# Interface mutations in a minibinder against a DUF7079 domain protein

The starting design is a 78-residue minibinder that rests two helices and a strand against a DUF7079 domain-containing protein from Verrucomicrobiota. All structures and binding outcomes here come from computation, not measurement.

Target sequence: MKPTESQIKERLPIWKALSEFFLDTELQQENLERIARILAASDHSEDELENILICEVCRGCRINALLPAGEWVSFDEDWLVERIGPYYGRQVWFKRLFIWRHRWIYDDKWKKVRPRIAEIRAQKIHLC

Starting binder: QENEIEILSMERDGGYWNVKFRFGNKTFYLSVPEEDADDLDEFLAFFAEFASKSLDFALRLFEEDFSDGDPSLSFEDN

Computed backbone of the complex, before any changes:
């Protein structure tokens, strides 16, 4: 099912940020911090962001980690929409199997980013 | 224990696909909503990959994934 233009506009910053986990280049600490700030600015909970990572981004981008190395600095936006769009809002009904098969690609990066999202959001609460 | 899935039947009923398949000495009964059926080939490939290494491990993962019964997976010894 194709997402609407409004749904794509809402999702695209999240998809771009999470898709960086699937590039064959090593992400530096400053890149992980930038990703965390983008995700923290979204209206999604950490659990929802993890679900988007697994069920939408990994579903569309996992092939990238399986291909030979190339010049993969970032994903083109139109490419992301074409690859991830079909999975918008869809769940993986064999989710634990899917996670077990693919978590080697993204898990170390997500484990660094997720706590940072929580910290950034907690700092914003204290600024009231 | 065989390393291949043998599809025994595939029938559409009431908005679901009902798939009966064999792996090793067990027969499996999978029921998947039609809207999720596009992923069926991917699921079966992952099943074969994991079950070939350890059927007990694969069954445990599936039991956890299918504990609420929609989709559903059950099996019996042949």
């Amino acid at each position: 099912m194709k997402p609407t233009e409004s749904q794509i506009k809402e999702r695209l910053p999240i998809w771009k940020a999470l898709s960086e986990f699937f590039l064959d280049t090593e992400l530096q600490q400053e890149n992980l911090e930038r990703i965390a700030r983008i995700l923290a600015a979204s209206d999604h909970s950490e659990d929802e962001l993890e679900n988007i990572l697994i069920c939408e981004v990994c579903r569309g981008c996992r092939i990238n980690a399986l291909l030979p190395a190339g010049e993969w600095v970032s994903f083109d936006e139109d490419w992301l929409v074409e690859r991830i769009g079909p999975y918008y809002g869809r769940q993986v009904w064999f989710k634990r199997l899917f996670i077990w098969r693919h978590r080697w690609i993204y898990d170390d990066k997500w484990k660094k980013v997720r706590p940072r999202i929580a910290e950034i959001r907690a700092q914003k609460i204290h600024l009231c | 224990q065989e390393n291949e899935i043998e599809i025994l039947s595939m029938e559409r009923d009431g908005g679901y696909w009902n798939v009966k398949f064999r792996f090793g000495n067990k027969t499996f009964y999978l029921s998947v909503p039609e809207e999720d059926a596009d992923d069926l080939d991917e699921f079966l490939a992952f099943f074969a990959e994991f079950a070939s290494k350890s059927l007990d491990f694969a069954l445990r993962l599936f039991e956890e994934d299918f504990s609420d019964g929609d989709p559903s997976l059950s099996f019996e010894d042949n």

The target site comprises Arg59, Arg62 and the stretch from Arg90 to His102; all other residues named belong to the binder. The target's Trp93 and Phe94 lie in a loop, and Leu97, Phe98 and Trp100 continue this hydrophobic surface along a helix. The binder covers it largely with phenylalanines and meets the surrounding arginines with acidic side chains. Each mutant is compared with the baseline, the best design so far.

## 1. D36E+F43Y+D65N

In the binder's first helix, Asp36 touches target Trp93 and Phe43 packs against Trp93, Phe94 and Leu97. Asp65, in the second helix, hydrogen-bonds to the backbone of Arg96.

D36E+F43Y+D65N appears to impair predicted binding. No reliable pose emerges. A hydroxyl in a hydrophobic pocket or the lost charge at position 65 could be responsible.

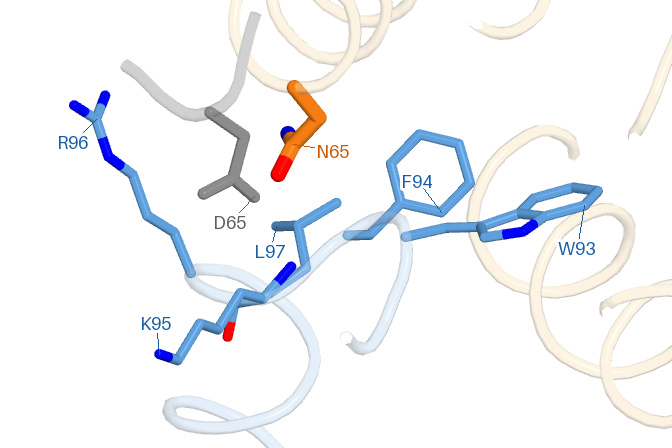
D65N near target Trp93 to Leu97, with the old side chain gray, the new one orange and target residues blue. These views use one predicted model apiece and draw its polar contacts as dashes; only those that persist from model to model count as bonds in the text.

## 2. E42W+F43V

Glu42, in the first helix, forms salt bridges with target Arg59 and Arg62, while Phe43 covers the hydrophobic patch.

Should the binder carry E42W+F43V, its affinity is expected to fall. The model cannot place it confidently. Tryptophan cannot form salt bridges, and valine probably underfills the space left by the ring.

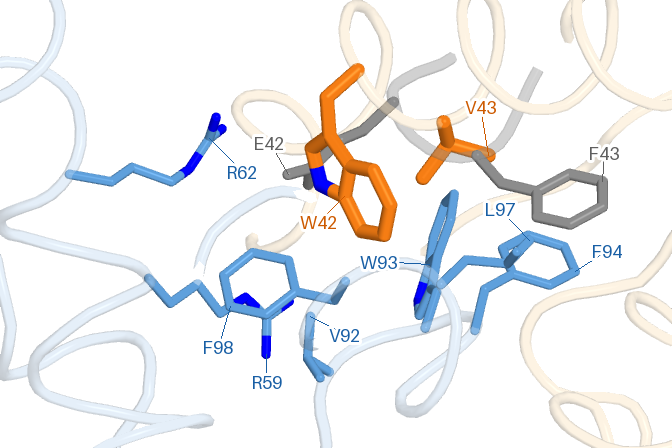
E42W+F43V with target Arg59, Arg62, Trp93, Phe94 and Leu97.

## 3. E42W+E49Y+P71T

Glu42 pairs with target Arg59 and Arg62, Glu49 farther along the helix pairs with Arg101, and the loop residue Pro71 touches Trp93.

With E42W+E49Y+P71T in place, predicted binding falls. The pose is again uncertain, plausibly because acidic partners are withdrawn from an arginine-rich surface.

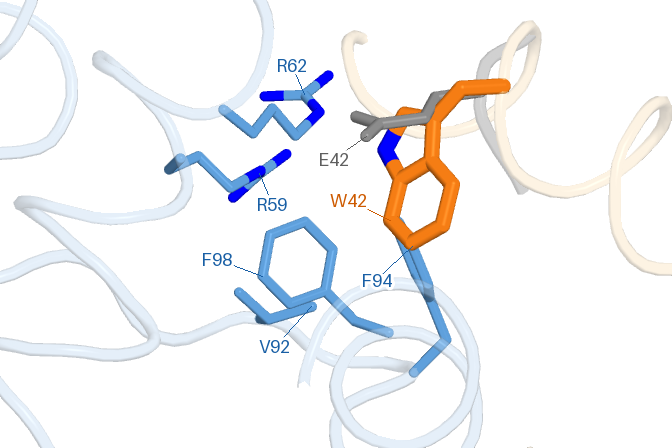
E42W, laid onto the baseline pose, near target Arg59, Arg62 and Phe94.

## 4. L30I+F43L+D65N

Leu30, on the third strand, touches target Trp93, as does Phe43. Asp65 lies against Phe94, Lys95 and Arg96.

L30I+F43L+D65N weakens the modelled interaction. No dependable pose remains. Although the mutations are conservative, this mutant, like the first, alters both the ring at 43 and the charge at 65, so either may matter.

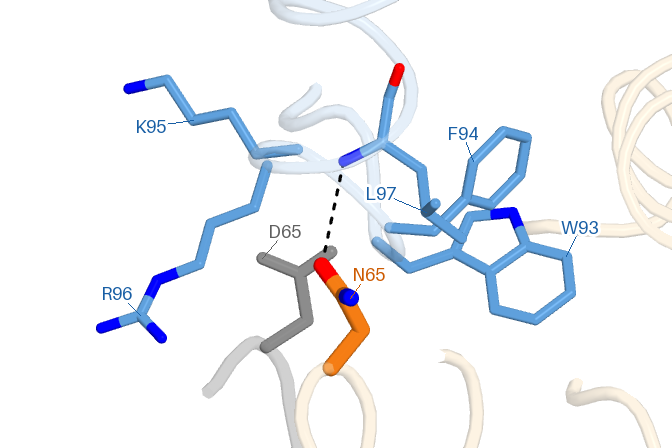
D65N beside target Phe94, Lys95 and Arg96.

## 5. E42D+F43W

This mutant shortens Glu42, the partner of target Arg59 and Arg62, and enlarges Phe43, which sits against Trp93, Phe94 and Leu97.

E42D+F43W appears to impair binding in the model. Its placement is unresolved. The indole may be too bulky, or the aspartate too short.

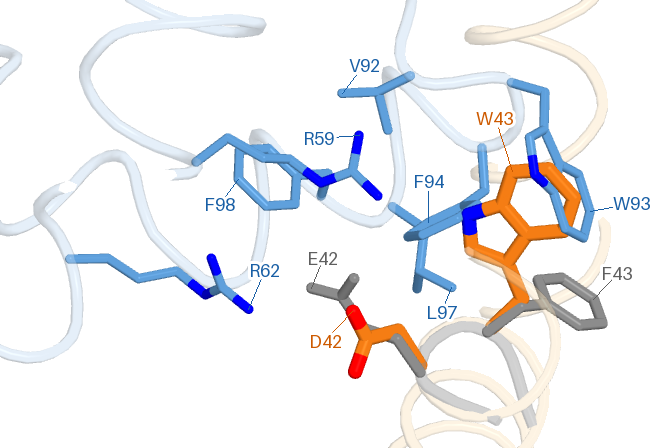
E42D+F43W, laid onto the baseline pose, near target Arg59, Arg62, Trp93 and Phe94.

## 6. E42D+F46I+F50K

Glu42 pairs with target Arg59 and Arg62. On the same helix, Phe46 contacts Phe94, Leu97, Phe98, Arg101 and His102, and Phe50 contacts Leu97, Trp100 and Arg101.

Should the binder carry E42D+F46I+F50K, its predicted affinity rises, and this mutant becomes the baseline. Asp42 keeps the Arg62 bridge, Ile46 touches Leu97 and Arg101, and Lys50 lies along Trp100 and Arg101. Elsewhere, Leu61 reaches Leu97 and Asp65 gains a salt bridge to Arg96. Slimmer side chains may let the second helix settle closer. The tolerance of Asp42 also points to Trp43 as the previous mutant's problem.

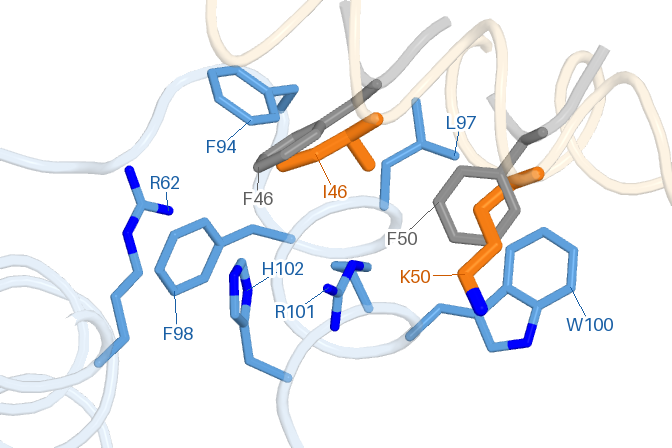
F46I+F50K with target Leu97, Trp100, Arg101 and His102.

## 7. F43W+K50D+F62I

Phe43 covers target Trp93, Phe94 and Leu97, and Lys50 rests on Trp100 and Arg101. Phe62, in the second helix, now only grazes Trp93.

With F43W+K50D+F62I in place, predicted binding falls sharply. No credible pose is found. Trp43 is again suspect, and aspartate lacks the long aliphatic stem that lysine can lay against Trp100.

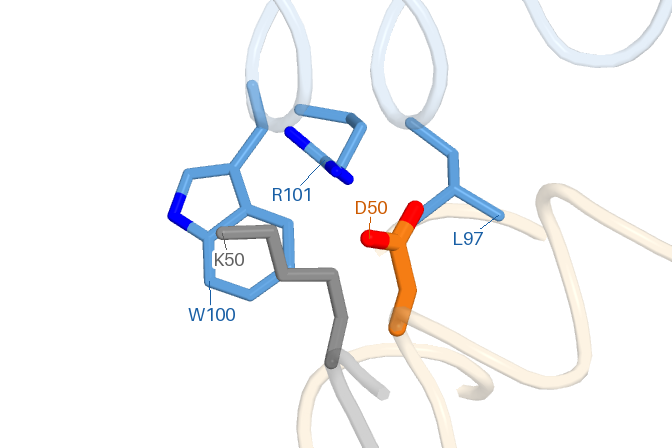
K50D near target Leu97, Trp100 and Arg101.

## 8. D42L+E64D

Asp42 pairs with target Arg62. Glu64, in the second helix, holds Arg96 through packing, a salt bridge and a backbone hydrogen bond.

D42L+E64D greatly weakens the predicted interaction. The binder has no settled position. Leucine cannot pair with Arg62, and the shorter Asp64 may reach Arg96 poorly.

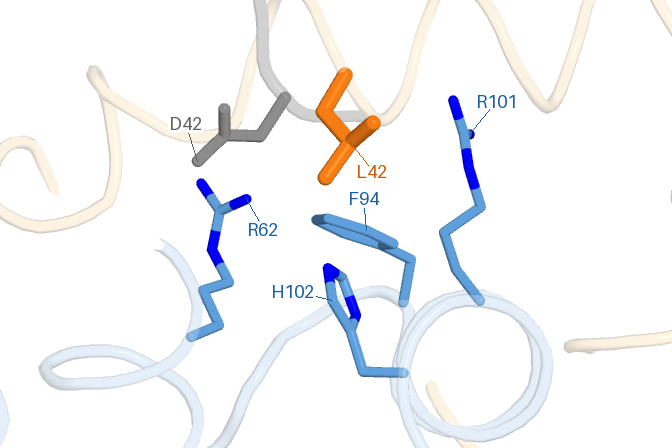
D42L near target Arg62, Phe94, Arg101 and His102.

## 9. F62M+E64Q

The binder's Phe62 makes only marginal contact with target Trp93, while Glu64 forms a salt bridge with Arg96.

F62M+E64Q appears to improve predicted binding greatly, and both mutations join the baseline. Met62 packs against Phe94 and Leu97, Gln64 hydrogen-bonds to Arg96, and Asp65 gains a bond to the Leu97 backbone, although Leu61 leaves Leu97. Flexible methionine may fit where the ring could not, and the charge at 64 seems dispensable. Neither mutation is tested alone.

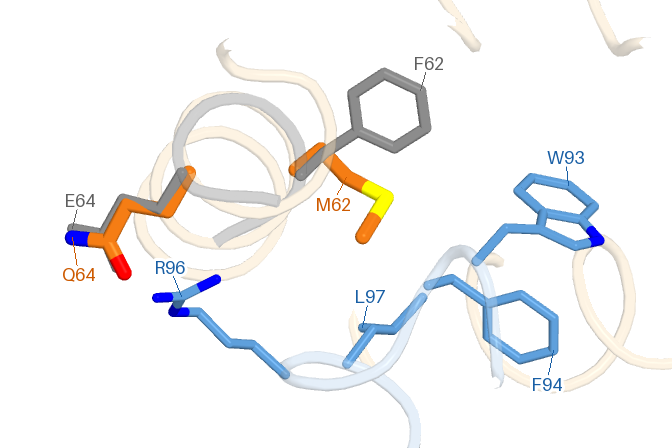
F62M+E64Q with target Trp93, Phe94, Arg96 and Leu97.

## 10. S54D+F66A+G69S

Phe66, in the second helix, packs against target Trp93. In the binder's loops, Ser54 brushes Trp100 and Gly69 has no stable contact.

Should the binder carry S54D+F66A+G69S, its affinity is expected to fall. Asp54 and Ser69 make only glancing contacts, and Ala66 loses the target. Asp70 gains Phe94, but Leu30 leaves Trp93, Asp36 loses its backbone bond to Trp93, and Asp38 loses its salt bridge to Arg90. Removing the ring probably loosens this whole region.

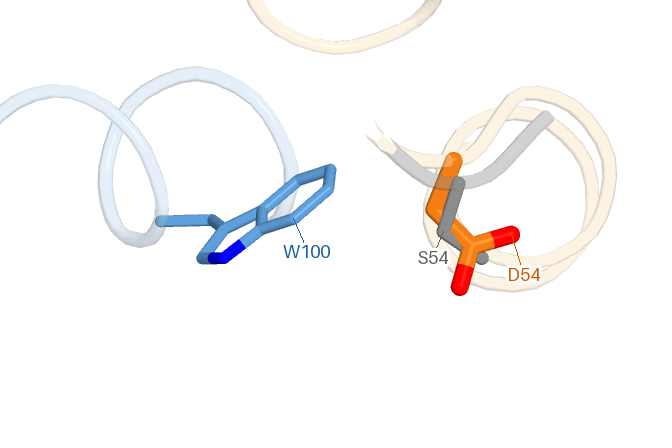
S54D beside target Trp100.

## 11. F57L+F66V

These second-helix phenylalanines each meet a target tryptophan: Phe57 touches Trp100 and Phe66 touches Trp93.

With F57L+F66V in place, modelled binding falls steeply. Leu57 still touches Trp100, but Val66 makes no lasting contact. Asp36 again loses its bond to Trp93, taking over Arg90 from Asp38, and Phe47 leaves Leu97. Smaller aliphatic groups seem to replace these rings poorly.

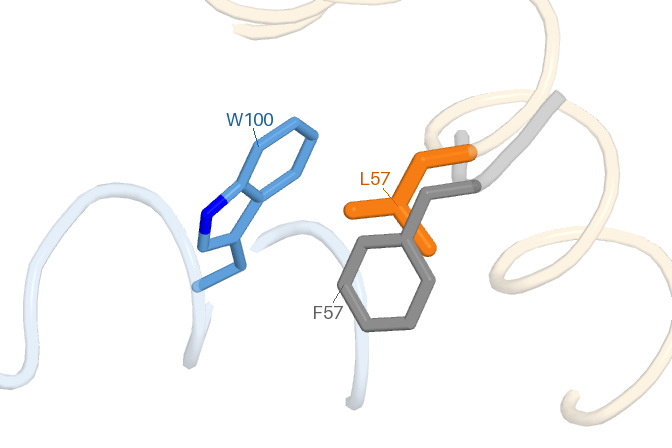
F57L beside target Trp100.

## 12. Y16R+K53Q+S67K

Tyr16 on the second strand, Lys53 in the first helix and Ser67 in a loop all lack steady contact with the target.

Y16R+K53Q+S67K leaves the predicted interaction about the same, and the baseline is retained. Gln53 grazes Trp100, the other two stay clear, and Gln64 loses its hydrogen bond to Arg96. These positions are probably too peripheral to matter much.

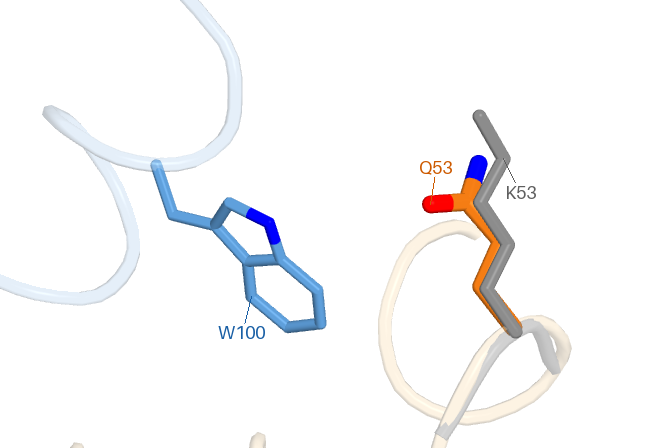
K53Q beside target Trp100.

## 13. F43M+L61I

Phe43 spans target Trp93, Phe94 and Leu97, while Leu61, in the second helix, touches Arg96 and Trp100.

F43M+L61I appears to impair predicted binding severely. Ile61 keeps its contacts and adds Leu97, but Met43, Phe47 and Lys50 all lose Leu97, and Leu30 leaves Trp93. The ring at 43 may be what seats the first helix against Leu97.

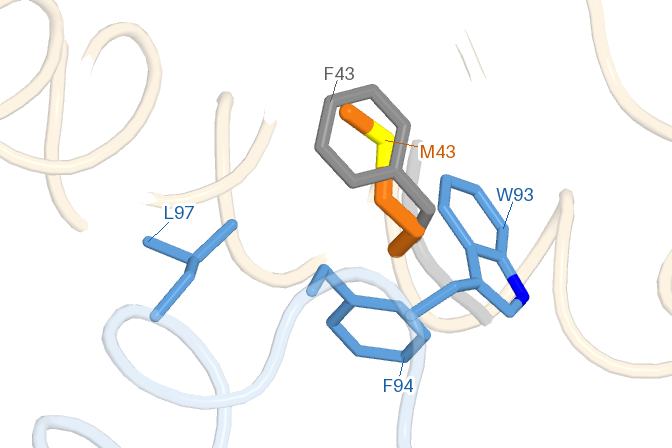
F43M with target Trp93, Phe94 and Leu97.

## 14. V32L+D65Q

Val32, on the third strand, touches target Trp93. Asp65 bonds to the backbone of Lys95, Arg96 and Leu97 and pairs with the Arg96 side chain.

Should the binder carry V32L+D65Q, its predicted affinity drops steeply. No trustworthy pose results. A short carboxylate suits the backbone NH groups at the start of a helix, and longer, neutral glutamine probably cannot substitute. Leu32 may also crowd Trp93.

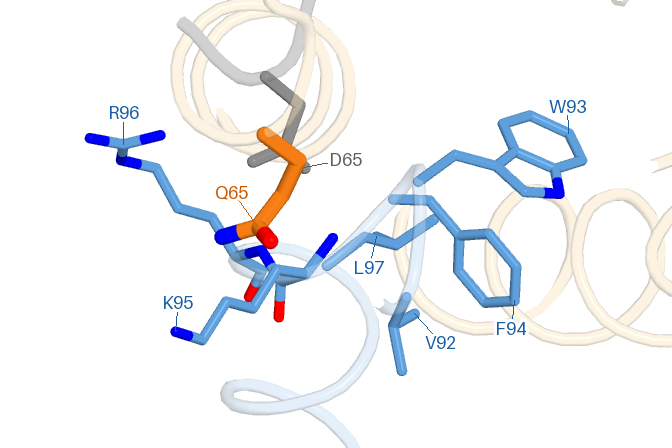
D65Q, laid onto the baseline pose, near target Lys95, Arg96 and Leu97.

## 15. F66A+P71V

Phe66 and the loop residue Pro71 both pack against target Trp93.

With F66A+P71V in place, computed binding falls. Val71 touches Trp93 and Phe94, but Ala66 only brushes Phe94. Leu30, Asp36 and Asp38 lose the same interactions as in mutant 10, which implicates the shared F66A.

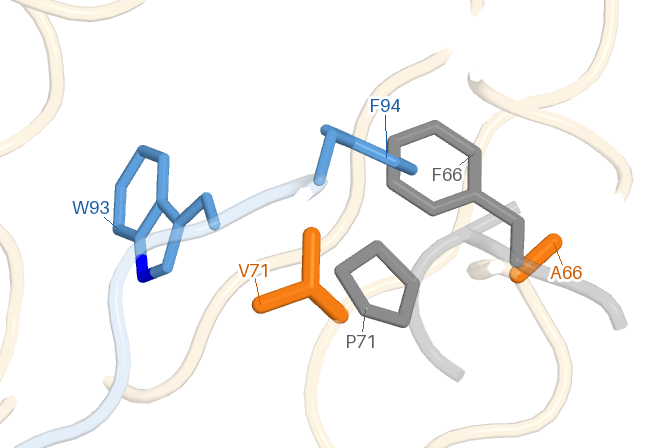
F66A+P71V with target Trp93 and Phe94.

## 16. L30M+F66Q

Leu30 and Phe66 contact target Trp93 from the strand and the second helix, respectively.

L30M+F66Q weakens the predicted interaction. Met30 scarcely reaches Trp93, Gln66 only skims Phe94, and Phe43 leaves Leu97. Asp36 and Asp38 lose their original bonds, as with every replacement of Phe66, suggesting that its ring helps hold Trp93 in position.

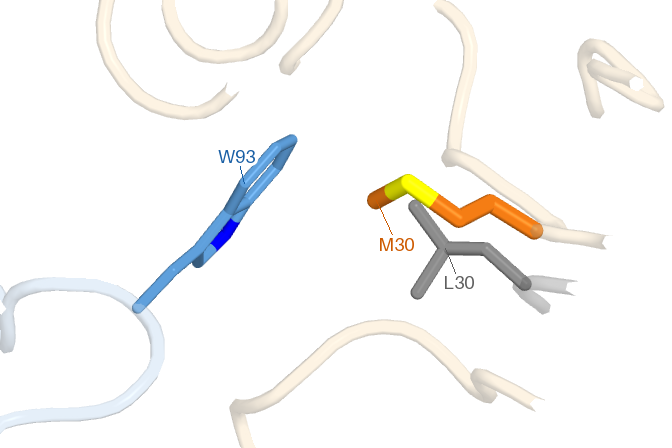
L30M beside target Trp93.

## 17. D39M+F43L+F57M

Asp39, in the first helix, forms salt bridges with target Arg59 and Arg90. Phe43 covers Trp93, Phe94 and Leu97, and Phe57 meets Trp100.

D39M+F43L+F57M appears to impair modelled binding greatly. Met39 packs against Arg59, Val92, Trp93 and Phe94 but forfeits the salt bridges. Leu43 retains only Trp93, Met57 loses Trp100, and Phe47 and Met62 leave Leu97. The added packing probably cannot offset these losses.

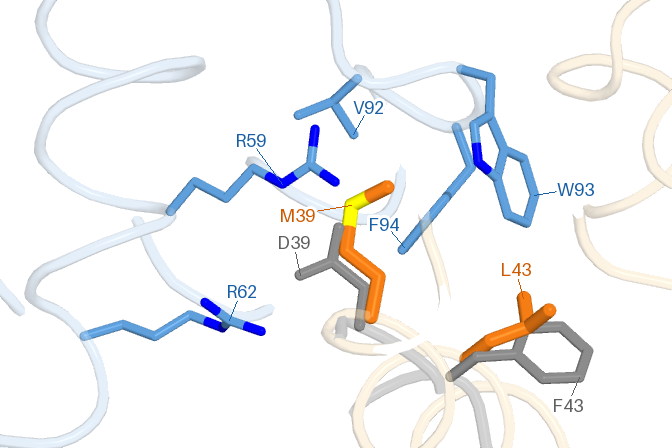
D39M+F43L near target Arg59, Trp93 and Phe94, with the baseline binder laid onto the new pose.

## The resulting design

The best design is mutant 9, carrying E42D+F46I+F50K+F62M+E64Q. It is predicted to bind far better than the start, with a confidently modelled interface.

Final binder: QENEIEILSMERDGGYWNVKFRFGNKTFYLSVPEEDADDLDDFLAIFAEKASKSLDFALRLMEQDFSDGDPSLSFEDN

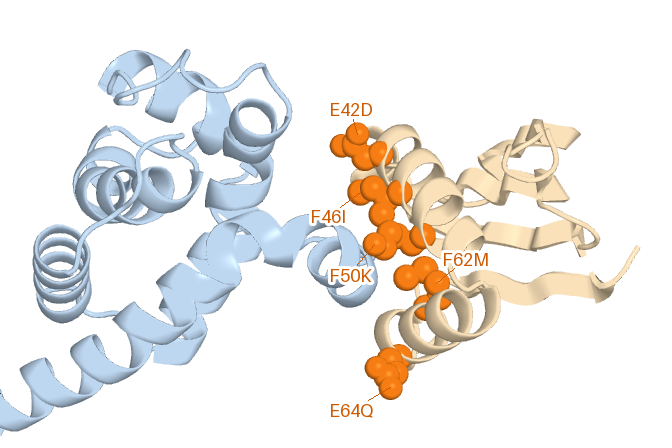
The final complex, with the target pale blue, the binder pale orange and side chains that differ from the start as orange spheres.

## What this target wants

The predictions favor a hydrophobic center around target Trp93, Phe94 and Leu97. Phenylalanine is preferred at binder positions 43 and 66, supported by Leu30, Val32 and Pro71 at Trp93, and by Ile46 and Met62 at Leu97. Target Trp100 is covered by Phe57, Leu61 and Lys50. Aromatic bulk is not needed everywhere, since the best design has none at 46, 50 or 62.

Around this center, the predictions favor acids facing arginines: Asp38 and Asp39 toward Arg90, Asp39 toward Arg59, Asp42 toward Arg62 and Glu49 toward Arg101. Asp65 engages both the target backbone and Arg96, where neutral Gln64 suffices as a second partner.

The modelled results argue against replacing Phe43, Phe66 or Asp65, shrinking Phe57, or putting hydrophobic residues at 39 or 42. Because every mutant combines mutations, these position-level preferences remain inferences.